A leucine on a loop of the target, small ribosomal subunit protein uS8, offered a hydrophobic foothold at a site that also held two tyrosines and both acidic and basic side chains. The binder was a nanobody of 120 residues. All structures and binding outcomes were predicted by a model, and none was measured.

Target sequence: MSMSDPIADMLTRIRNAQQVDKTTVTMPASKLKVAIATVLKDEGYIDGYSVKGTQAKPELEITLKYYAGRPVIERIERVSRPGLRIYKGRTSIPQVMNGLGVAIVSTSRGVMTDRKARANGVGGEVLCYVA

Starting nanobody: DVQLVESGGGLVQAGGSLGLSCAASGTISGVLAMGWYRQAPGKQREMVATSFVFRSPLYADSAKGRFTISRDNAKNTVYLQMNSLKPEDTAVYYCNYLARNSRGSLEVYWGQGTQVTVSS

This is the structural model for those sequences.
């Protein structure tokens, strides 16, 4: 079937890989997926990522992070979807788990956390919640 | 399930220091984050500092360089050392925990708060 939401696919691959305790998960790369992976790494939710393969068929490999035998990412949820996009202004970006998680937001200044978006005075499309 | 108890609040002169602590009791299967928030009269509750098990701590801009968060994982206790206190730091300080409850569900728990008053 066609892939109507590549970001939802990314998040599902991460969840599935964590459920079976895999060290890495791979998917077709895209600029947006790499940007999301960068935020996840900077926030400490993953150990890292790399882009492999050819320029014609790049692959994103994420190294998953575990603490005390459990995945660090407890929840990762798609928010904005192609059939229902969710945009929030700088003052309306929601907090996740009262600020203990993050929202990943696509802004005119790049993909960043809700905290960074508020600090930069920008809003955008809310891609996902992570906790 | 989980009860949080803050301590260490009180009255201090500007330029002074205070140490806050917050201990969790009850059944906790895993603590992912512990934080300090504060609420001054007439203002919204704001993050001061957060300690995570999986990354370095976060600090509010107003706290950077003056406040230090630390934790004792064995005791499920988080601390906030507050130095160079200013009158604008006057607030009720709340701790919170992101943790799994006895059923394994991820929840946020809040303490009752402790008053910090900084006089000029």
């Amino acid at each position: 079937m066609s892939m109507s939401d590549p970001i939802a696919d990314m998040l599902t691959r991460i969840r599935n890989a964590q459920q079976v305790d895999k060290t890495t998960v791979t998917m077709p790369a895209s600029k947006l997926k790499v940007a999301i992976a960068t935020v996840l790494k900077d926030e400490g939710y993953i150990d890292g990522y790399s882009v492999k393969g050819t320029q014609a068929k790049p692959e994103l490999e994420i190294t998953l992070k575990y603490y005390a035998g459990r995945p660090v990412i407890e929840r990762i949820e798609r928010v904005s979807r192609p059939g229902l996009r969710i945009y929030k202004g700088r003052t309306s970006i929601p907090q996740v788990m009262n600020g203990l998680g993050v929202a990943i937001v696509s802004t005119s200044r790049g993909v960043m956390t809700d905290r960074k978006a508020r600090a930069n005075g920008v809003g955008g499309e809310v891609l996902c919640y992570v906790a | 399930d989980v009860q949080l108890v803050e301590s260490g609040g009180g009255l201090v002169q500007a330029g002074g220091s205070l140490g806050l602590s917050c201990a969790a009791s009850g059944t906790i299967s895993g603590v992912l984050a512990m934080g300090w928030y504060r609420q001054a009269p007439g203002k919204q509750r704001e993050m001061v500092a957060t300690s995570f098990v999986f990354r370095s701590p976060l600090y509010a801009d107003s706290a950077k360089g003056r406040f230090t968060i630390s934790r004792d994982n064995a005791k499920n206790t988080v601390y906030l050392q507050m130095n160079s206190l200013k009158p604008e730091d006057t607030a009720v300080y709340y701790c919170n925990y992101l943790a799994r409850n006895s059923r394994g569900s991820l929840e946020v728990y809040w303490g009752q708060g402790t008053q910090v008053t900084v006089s000029s």

Numbering is sequential along each chain and follows no antibody scheme. Initially, the binder's CDR2 lay against target E43, G44, Y45, K65, Y67 and V72. Its CDR3 covered the target's M97–L100 loop and, with CDR1, reached target E74. Every substitution was in the binder. Each mutant was made from and compared with the best design so far, which it replaced only if predicted to be better.

## Mutant 1

In the model, V53→P with N96→L appeared to leave the binder better at binding the target. In CDR3, polar N96 had only grazed target L100, whereas leucine settled against it, a natural hydrophobic pairing. In CDR2, proline gave up the valine's contact with target Y67, which binder V31 took over, and binder F54 lost its backbone hydrogen bond to target K65. The leucine was the likelier source of the gain, although it was not tested alone. Both substitutions were carried forward.

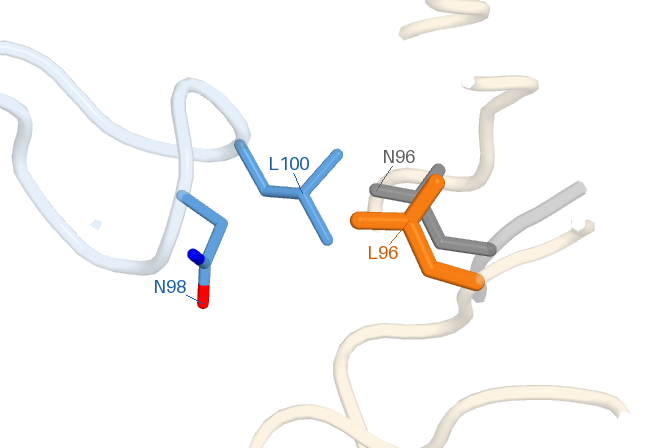
N96→L near target N98 and L100, with the old side chain gray, the new one orange and target residues blue. In every panel, a dashed line is a polar contact in that particular model; a bond that most other predictions lack is treated as absent in the text.

## Mutant 2

S29→F, A33→L and L98→Y were introduced together, and the predicted outcome was a steep decline in binding. The model could no longer place the binder reliably. S29 had only skimmed target R70, but A33 and L98 had both rested on target L100, so enlarging the two may have overfilled the space around it.

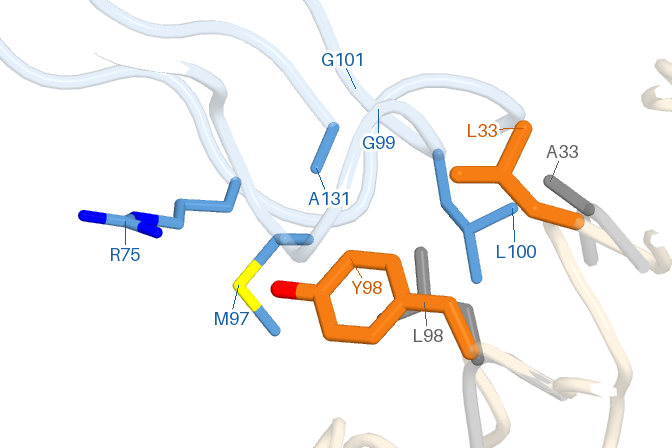
L98→Y and A33→L, laid onto the earlier design's pose, near target M97, G99, L100 and A131.

## Mutant 3

Applied to the best design so far, L32→G with R55→Q was predicted to disfavor binding. L32 in CDR1 had leaned on target E74, and R55 in CDR2 had formed a salt bridge with target E43, despite the nearby positive charge of target R115. Neither replacement kept a steady contact, and either loss could have been responsible.

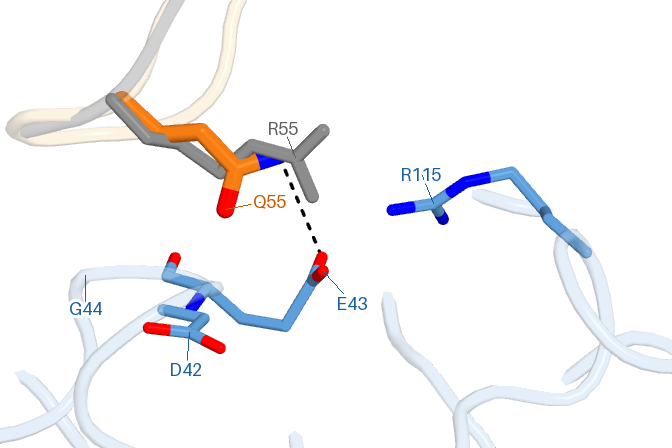
R55→Q near target D42, E43, G44 and R115.

## Mutant 4

The mutant carrying P53→V, L96→N and S105→R was predicted to bind worse. This was the starting design with an arginine at CDR3 position 105, where neither side chain engaged the target steadily. V53 regained target Y67, while N96 largely withdrew from target L100. The result was consistent with a benefit from leucine at position 96.

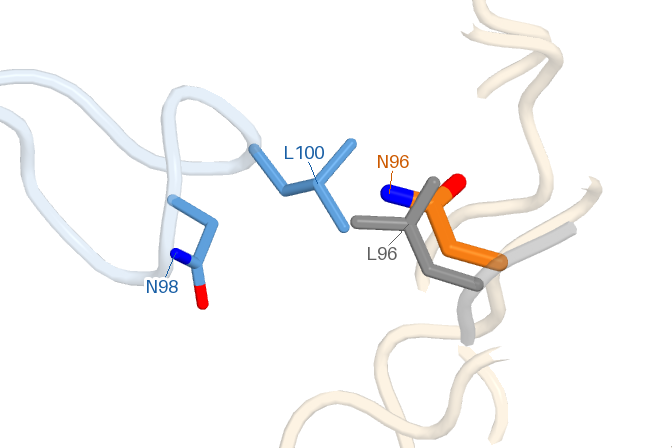
L96→N near target N98 and L100.

## Mutant 5

With L32→E, P53→V and L96→N, the expected result was a large loss of binding. No dependable binding arrangement emerged. The last two substitutions merely restored the starting residues, which had supported a modelled complex, so suspicion fell on the glutamate. It probably brought a negative charge too close to target E74.

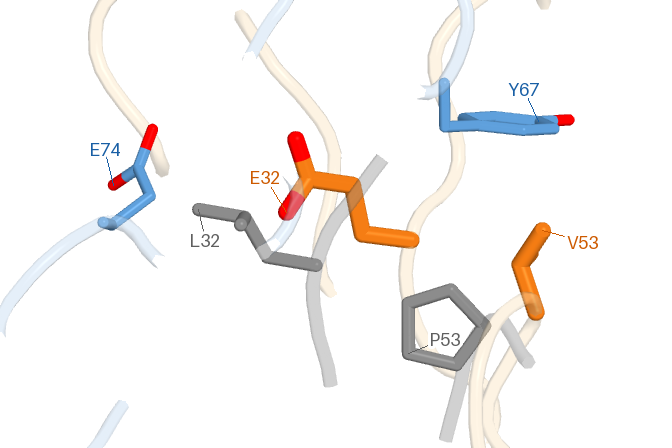
L32→E and P53→V near target Y67 and E74.

## Mutant 6

On its own, L32→R lowered the predicted affinity. Where leucine had simply touched target E74, arginine formed a salt bridge with it and a hydrogen bond to the backbone of target V72. Contacts elsewhere were reshuffled, and binder R100 lost a hydrogen bond to the backbone of E74. The contacts did not clearly explain the decline, but a complementary charge was evidently insufficient here.

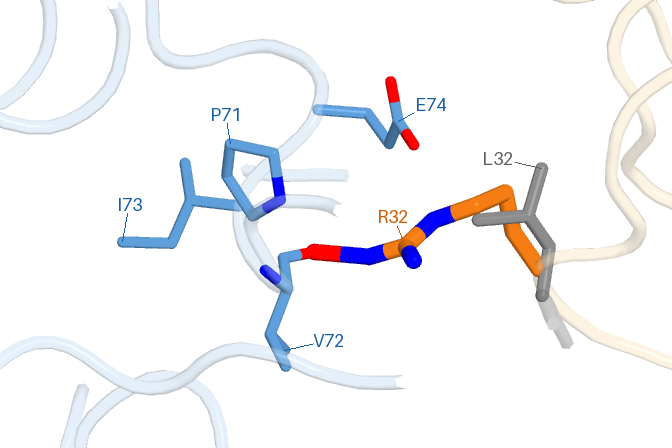
L32→R near target P71, V72, I73 and E74.

## Mutant 7

L32→R, P53→V and V108→Q together appeared to improve binding in the model. The binder shifted on the target. R32 hydrogen-bonded to the backbone of target V72 and lay against E74, while V53 recovered target Y67 and binder F54 regained its backbone hydrogen bond to target K65. In CDR3, Q108 exchanged the valine's hydrophobic contacts with target M97 and L100 for a hydrogen bond to target N98, a good match between two amides. Since L32→R alone had been unfavorable, the gain apparently required one or both of the other changes. All three were carried forward.

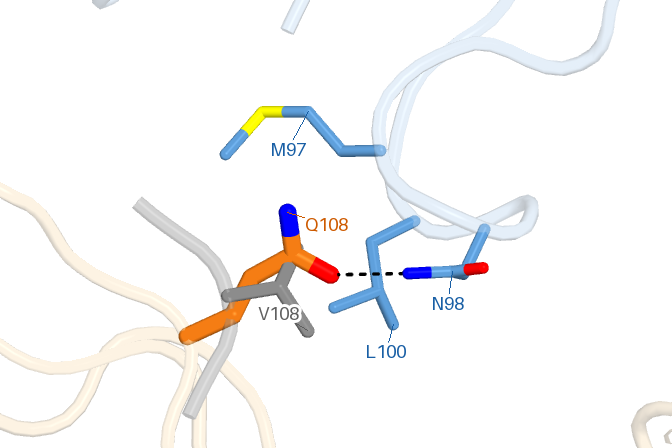
V108→Q near target M97, N98 and L100.

## Mutant 8

R32→L was combined with Q108→A, and the computed outcome was a sharp decline in binding. The binder's placement became uncertain. Neither new side chain could make the hydrogen bonds that R32 and Q108 had made to target V72 and N98. Leucine at position 32 had been tolerated earlier, which suggested that the trouble lay with the alanine or with the combination.

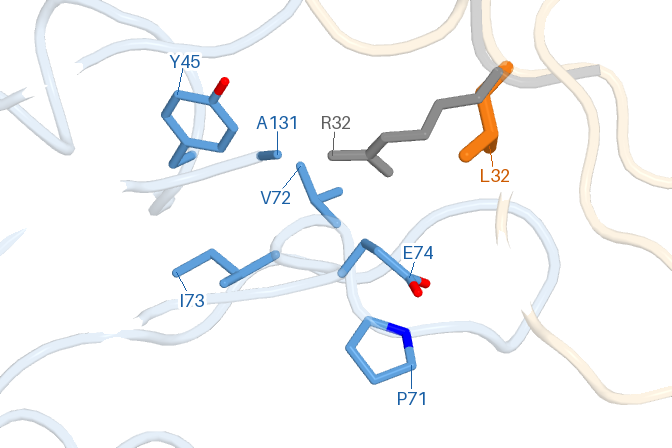
R32→L near target Y45, V72, E74 and A131.

## Mutant 9

F54→V with R55→G strongly disfavored predicted binding. The F54 ring had rested against target G44, Y45 and V72. The smaller valine touched K65, Y67 and V72 in a shifted complex and lacked the backbone hydrogen bond to K65. Glycine abolished the salt bridge to target E43, so CDR2 lost an aromatic and a charged anchor at once.

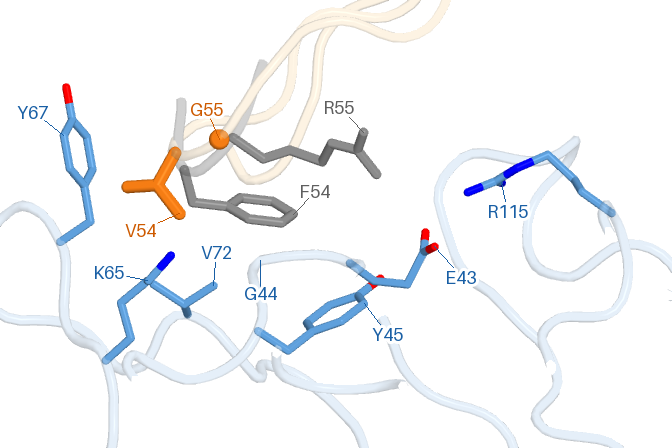
F54→V and R55→G near target E43, G44, Y45, K65, Y67 and V72.

## Mutant 10

The L96→G mutant was predicted to bind far worse. Glycine lost the leucine's contact with target L100, and new interactions elsewhere, including a salt bridge from binder R32 to target E74, did not compensate. This single substitution supported the value of a hydrophobic side chain here, although glycine may also have loosened the base of CDR3.

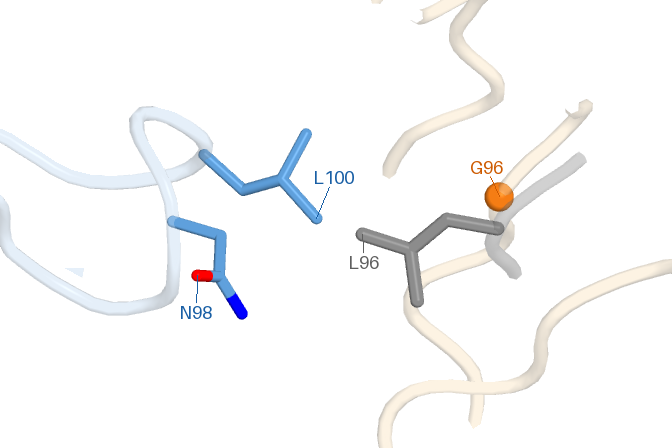
L96→G near target N98 and L100.

## Mutant 11

With Q108→Y, the expected result was essentially no change in binding. Tyrosine kept a hydrogen bond to target N98, lay against target M97 and hydrogen-bonded to its backbone, while binder R32 lost contact with target E74. Position 108 thus seemed to accept quite different side chains able to bond to N98. Glutamine was retained.

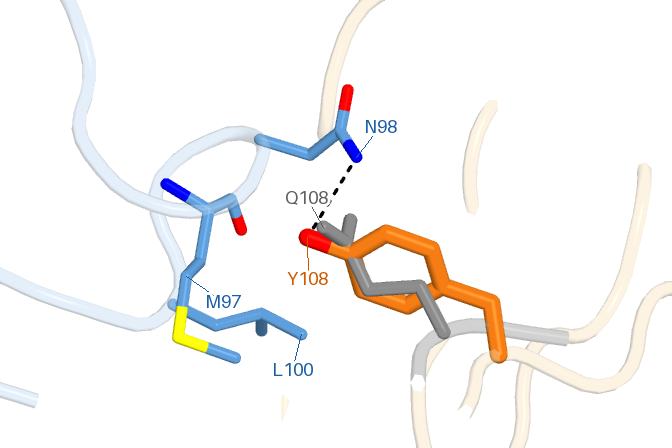
Q108→Y near target M97, N98 and L100.

## Mutant 12

V53→G with R55→E greatly lowered the predicted affinity. Glycine replaced the valine's side-chain contact with target Y67 by a backbone hydrogen bond, and binder F54 left target Y45. E55 only brushed the target, and the salt bridge to E43 was gone. Repulsion between the two glutamates was a plausible cause, as was a more flexible CDR2.

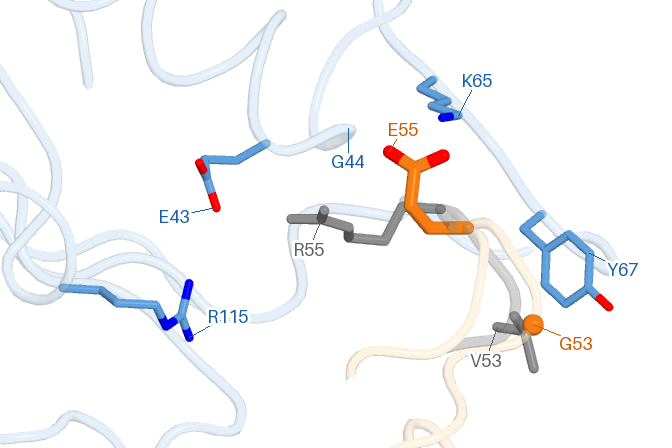
R55→E and V53→G near target E43, G44, K65, Y67 and R115.

## Mutant 13

In the model, R32→F, F52→A and V53→I appeared to weaken binding. The binder shifted, and F32 spread across target Y67, R70, V72 and E74 but could not make the arginine's hydrogen bond. I53 still met Y67, whereas A52 lost the contact that F52 in CDR2 had made with target L100. The broader contact at position 32 did not appear to offset these losses.

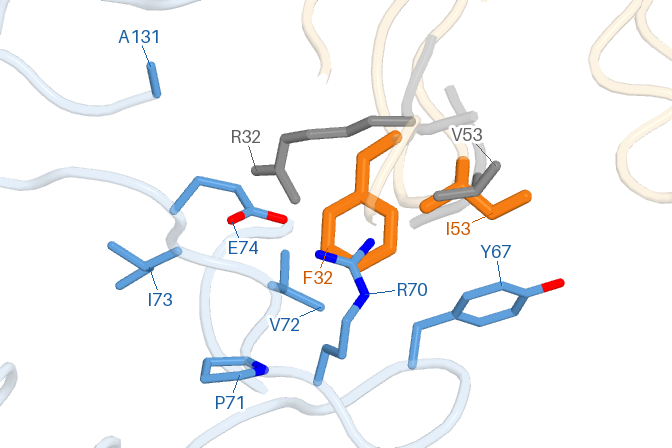
R32→F and V53→I near target Y67, R70, V72 and E74.

## Mutant 14

F52→L and L96→Y were introduced together, and the predicted outcome was a severe decline in binding. Both original residues had touched target L100. The smaller L52 no longer did, while the larger Y96 still did, and binder Q108 lost its hydrogen bond to target N98. The fit around L100 seemed sensitive to shape as well as to hydrophobicity.

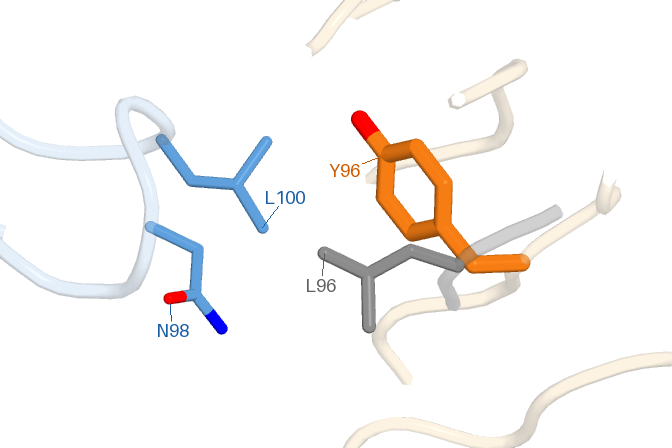
L96→Y near target N98 and L100.

## Mutant 15

Applied to the best design so far, L106→I was about neutral for predicted binding. This CDR3 residue stayed against target E74 and, as isoleucine, also reached target M97. The added contact brought no clear benefit, and leucine was retained.

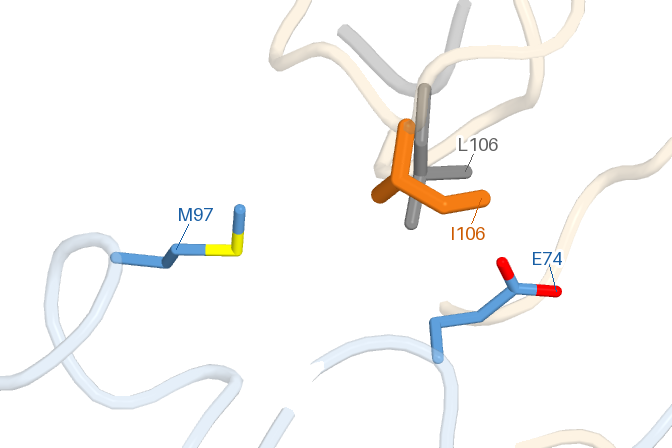
L106→I near target E74 and M97.

## Mutant 16

The L58→G mutant was predicted to bind much more weakly. L58 in CDR2 had lain against target R115, whose long aliphatic stem can partner a leucine. Glycine removed that contact, and binder F54 slipped off target G44, despite new hydrogen bonds from binder R32 and R55. The leucine may have both gripped the target and steadied CDR2.

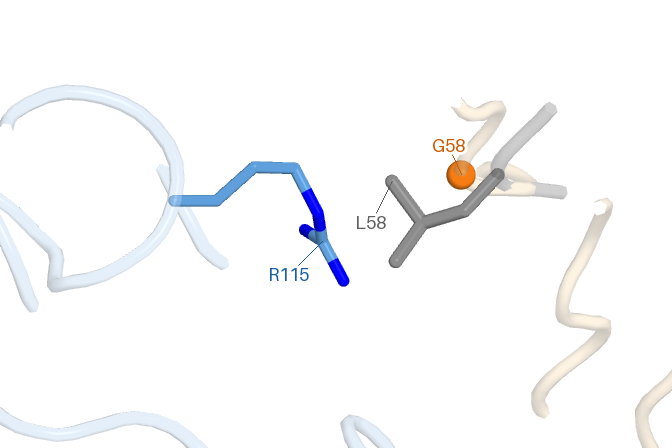
L58→G near target R115.

## Mutant 17

With R100→E and L106→N, binding was expected to remain about the same. Binder R100 had formed a salt bridge with target E74 while lying close to the like-charged target R70. Glutamate paired with R70 instead, and N106 hydrogen-bonded to E74, which leucine had only touched. One set of interactions apparently replaced another of similar worth, and neither substitution was kept.

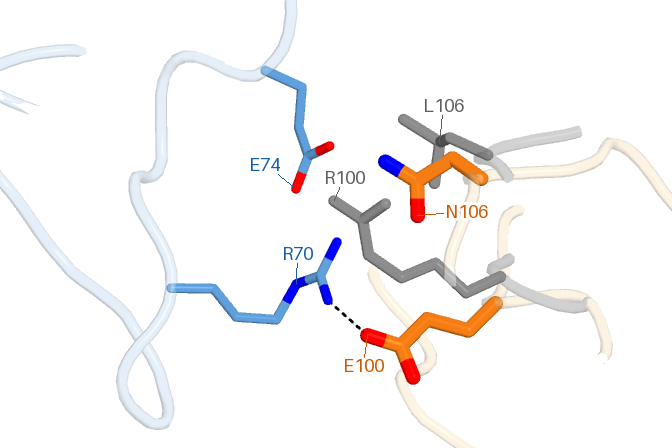
R100→E and L106→N near target R70 and E74.

## Mutant 18

L98→H raised the predicted affinity. Histidine touched target M97 and L100, just as the CDR3 leucine had, so the contacts did not explain the gain. Its flat, compact ring may simply have fitted the loop more closely. The substitution was kept.

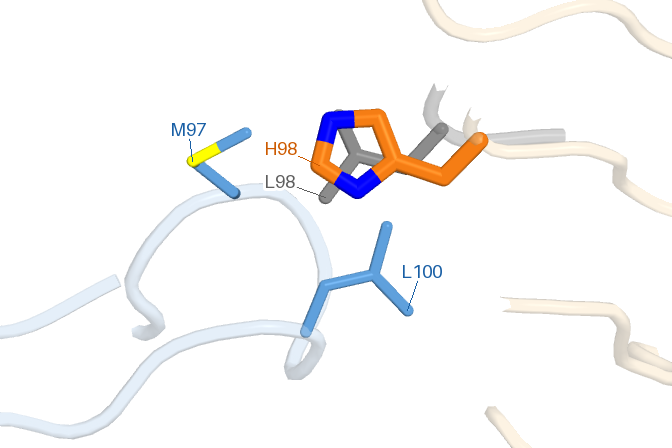
L98→H near target M97 and L100.

## Final design and target preferences

Mutant 18 was the best design overall. It differed from the start by L32→R, N96→L, L98→H and V108→Q, was predicted to bind far better, and had a confidently modelled interface.

Final nanobody: DVQLVESGGGLVQAGGSLGLSCAASGTISGVRAMGWYRQAPGKQREMVATSFVFRSPLYADSAKGRFTISRDNAKNTVYLQMNSLKPEDTAVYYCLYHARNSRGSLEQYWGQGTQVTVSS

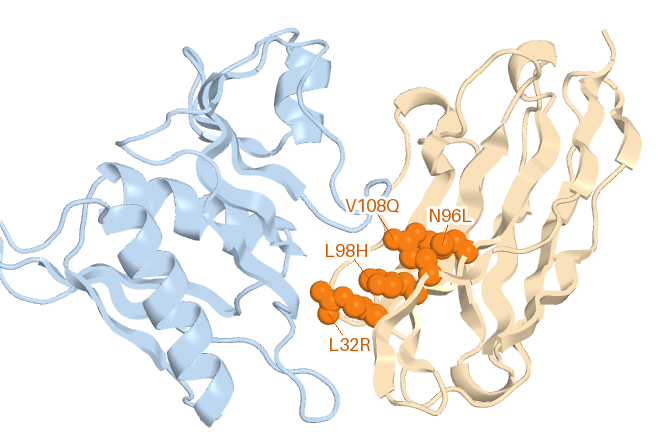
The final complex, with the target pale blue, the binder pale orange and the side chains that differ from the start as orange spheres.

The predictions favored a closely fitted enclosure for target L100, built from binder F52, L96 and H98, with leucine preferred to glycine at 96 and histidine to leucine at 98. Beside it, target N98 took hydrogen bonds from binder framework residue Y37 and from a glutamine or tyrosine at 108. In CDR2, the favored arrangement placed aromatic F54 against target G44, Y45 and V72, positive R55 opposite target E43, and hydrophobic L58 against target R115. Arginine at 32, bonded to the backbone of target V72, was favored only in company with V53 and Q108. Binder positions 100 and 106, near target R70 and E74, were more permissive.

The predictions argued against glycine at 58 or 96. With less certainty, because these changes came in combinations, they also disfavored acidic residues at 32 or 55, smaller side chains at 52 or 54, and added bulk around target L100.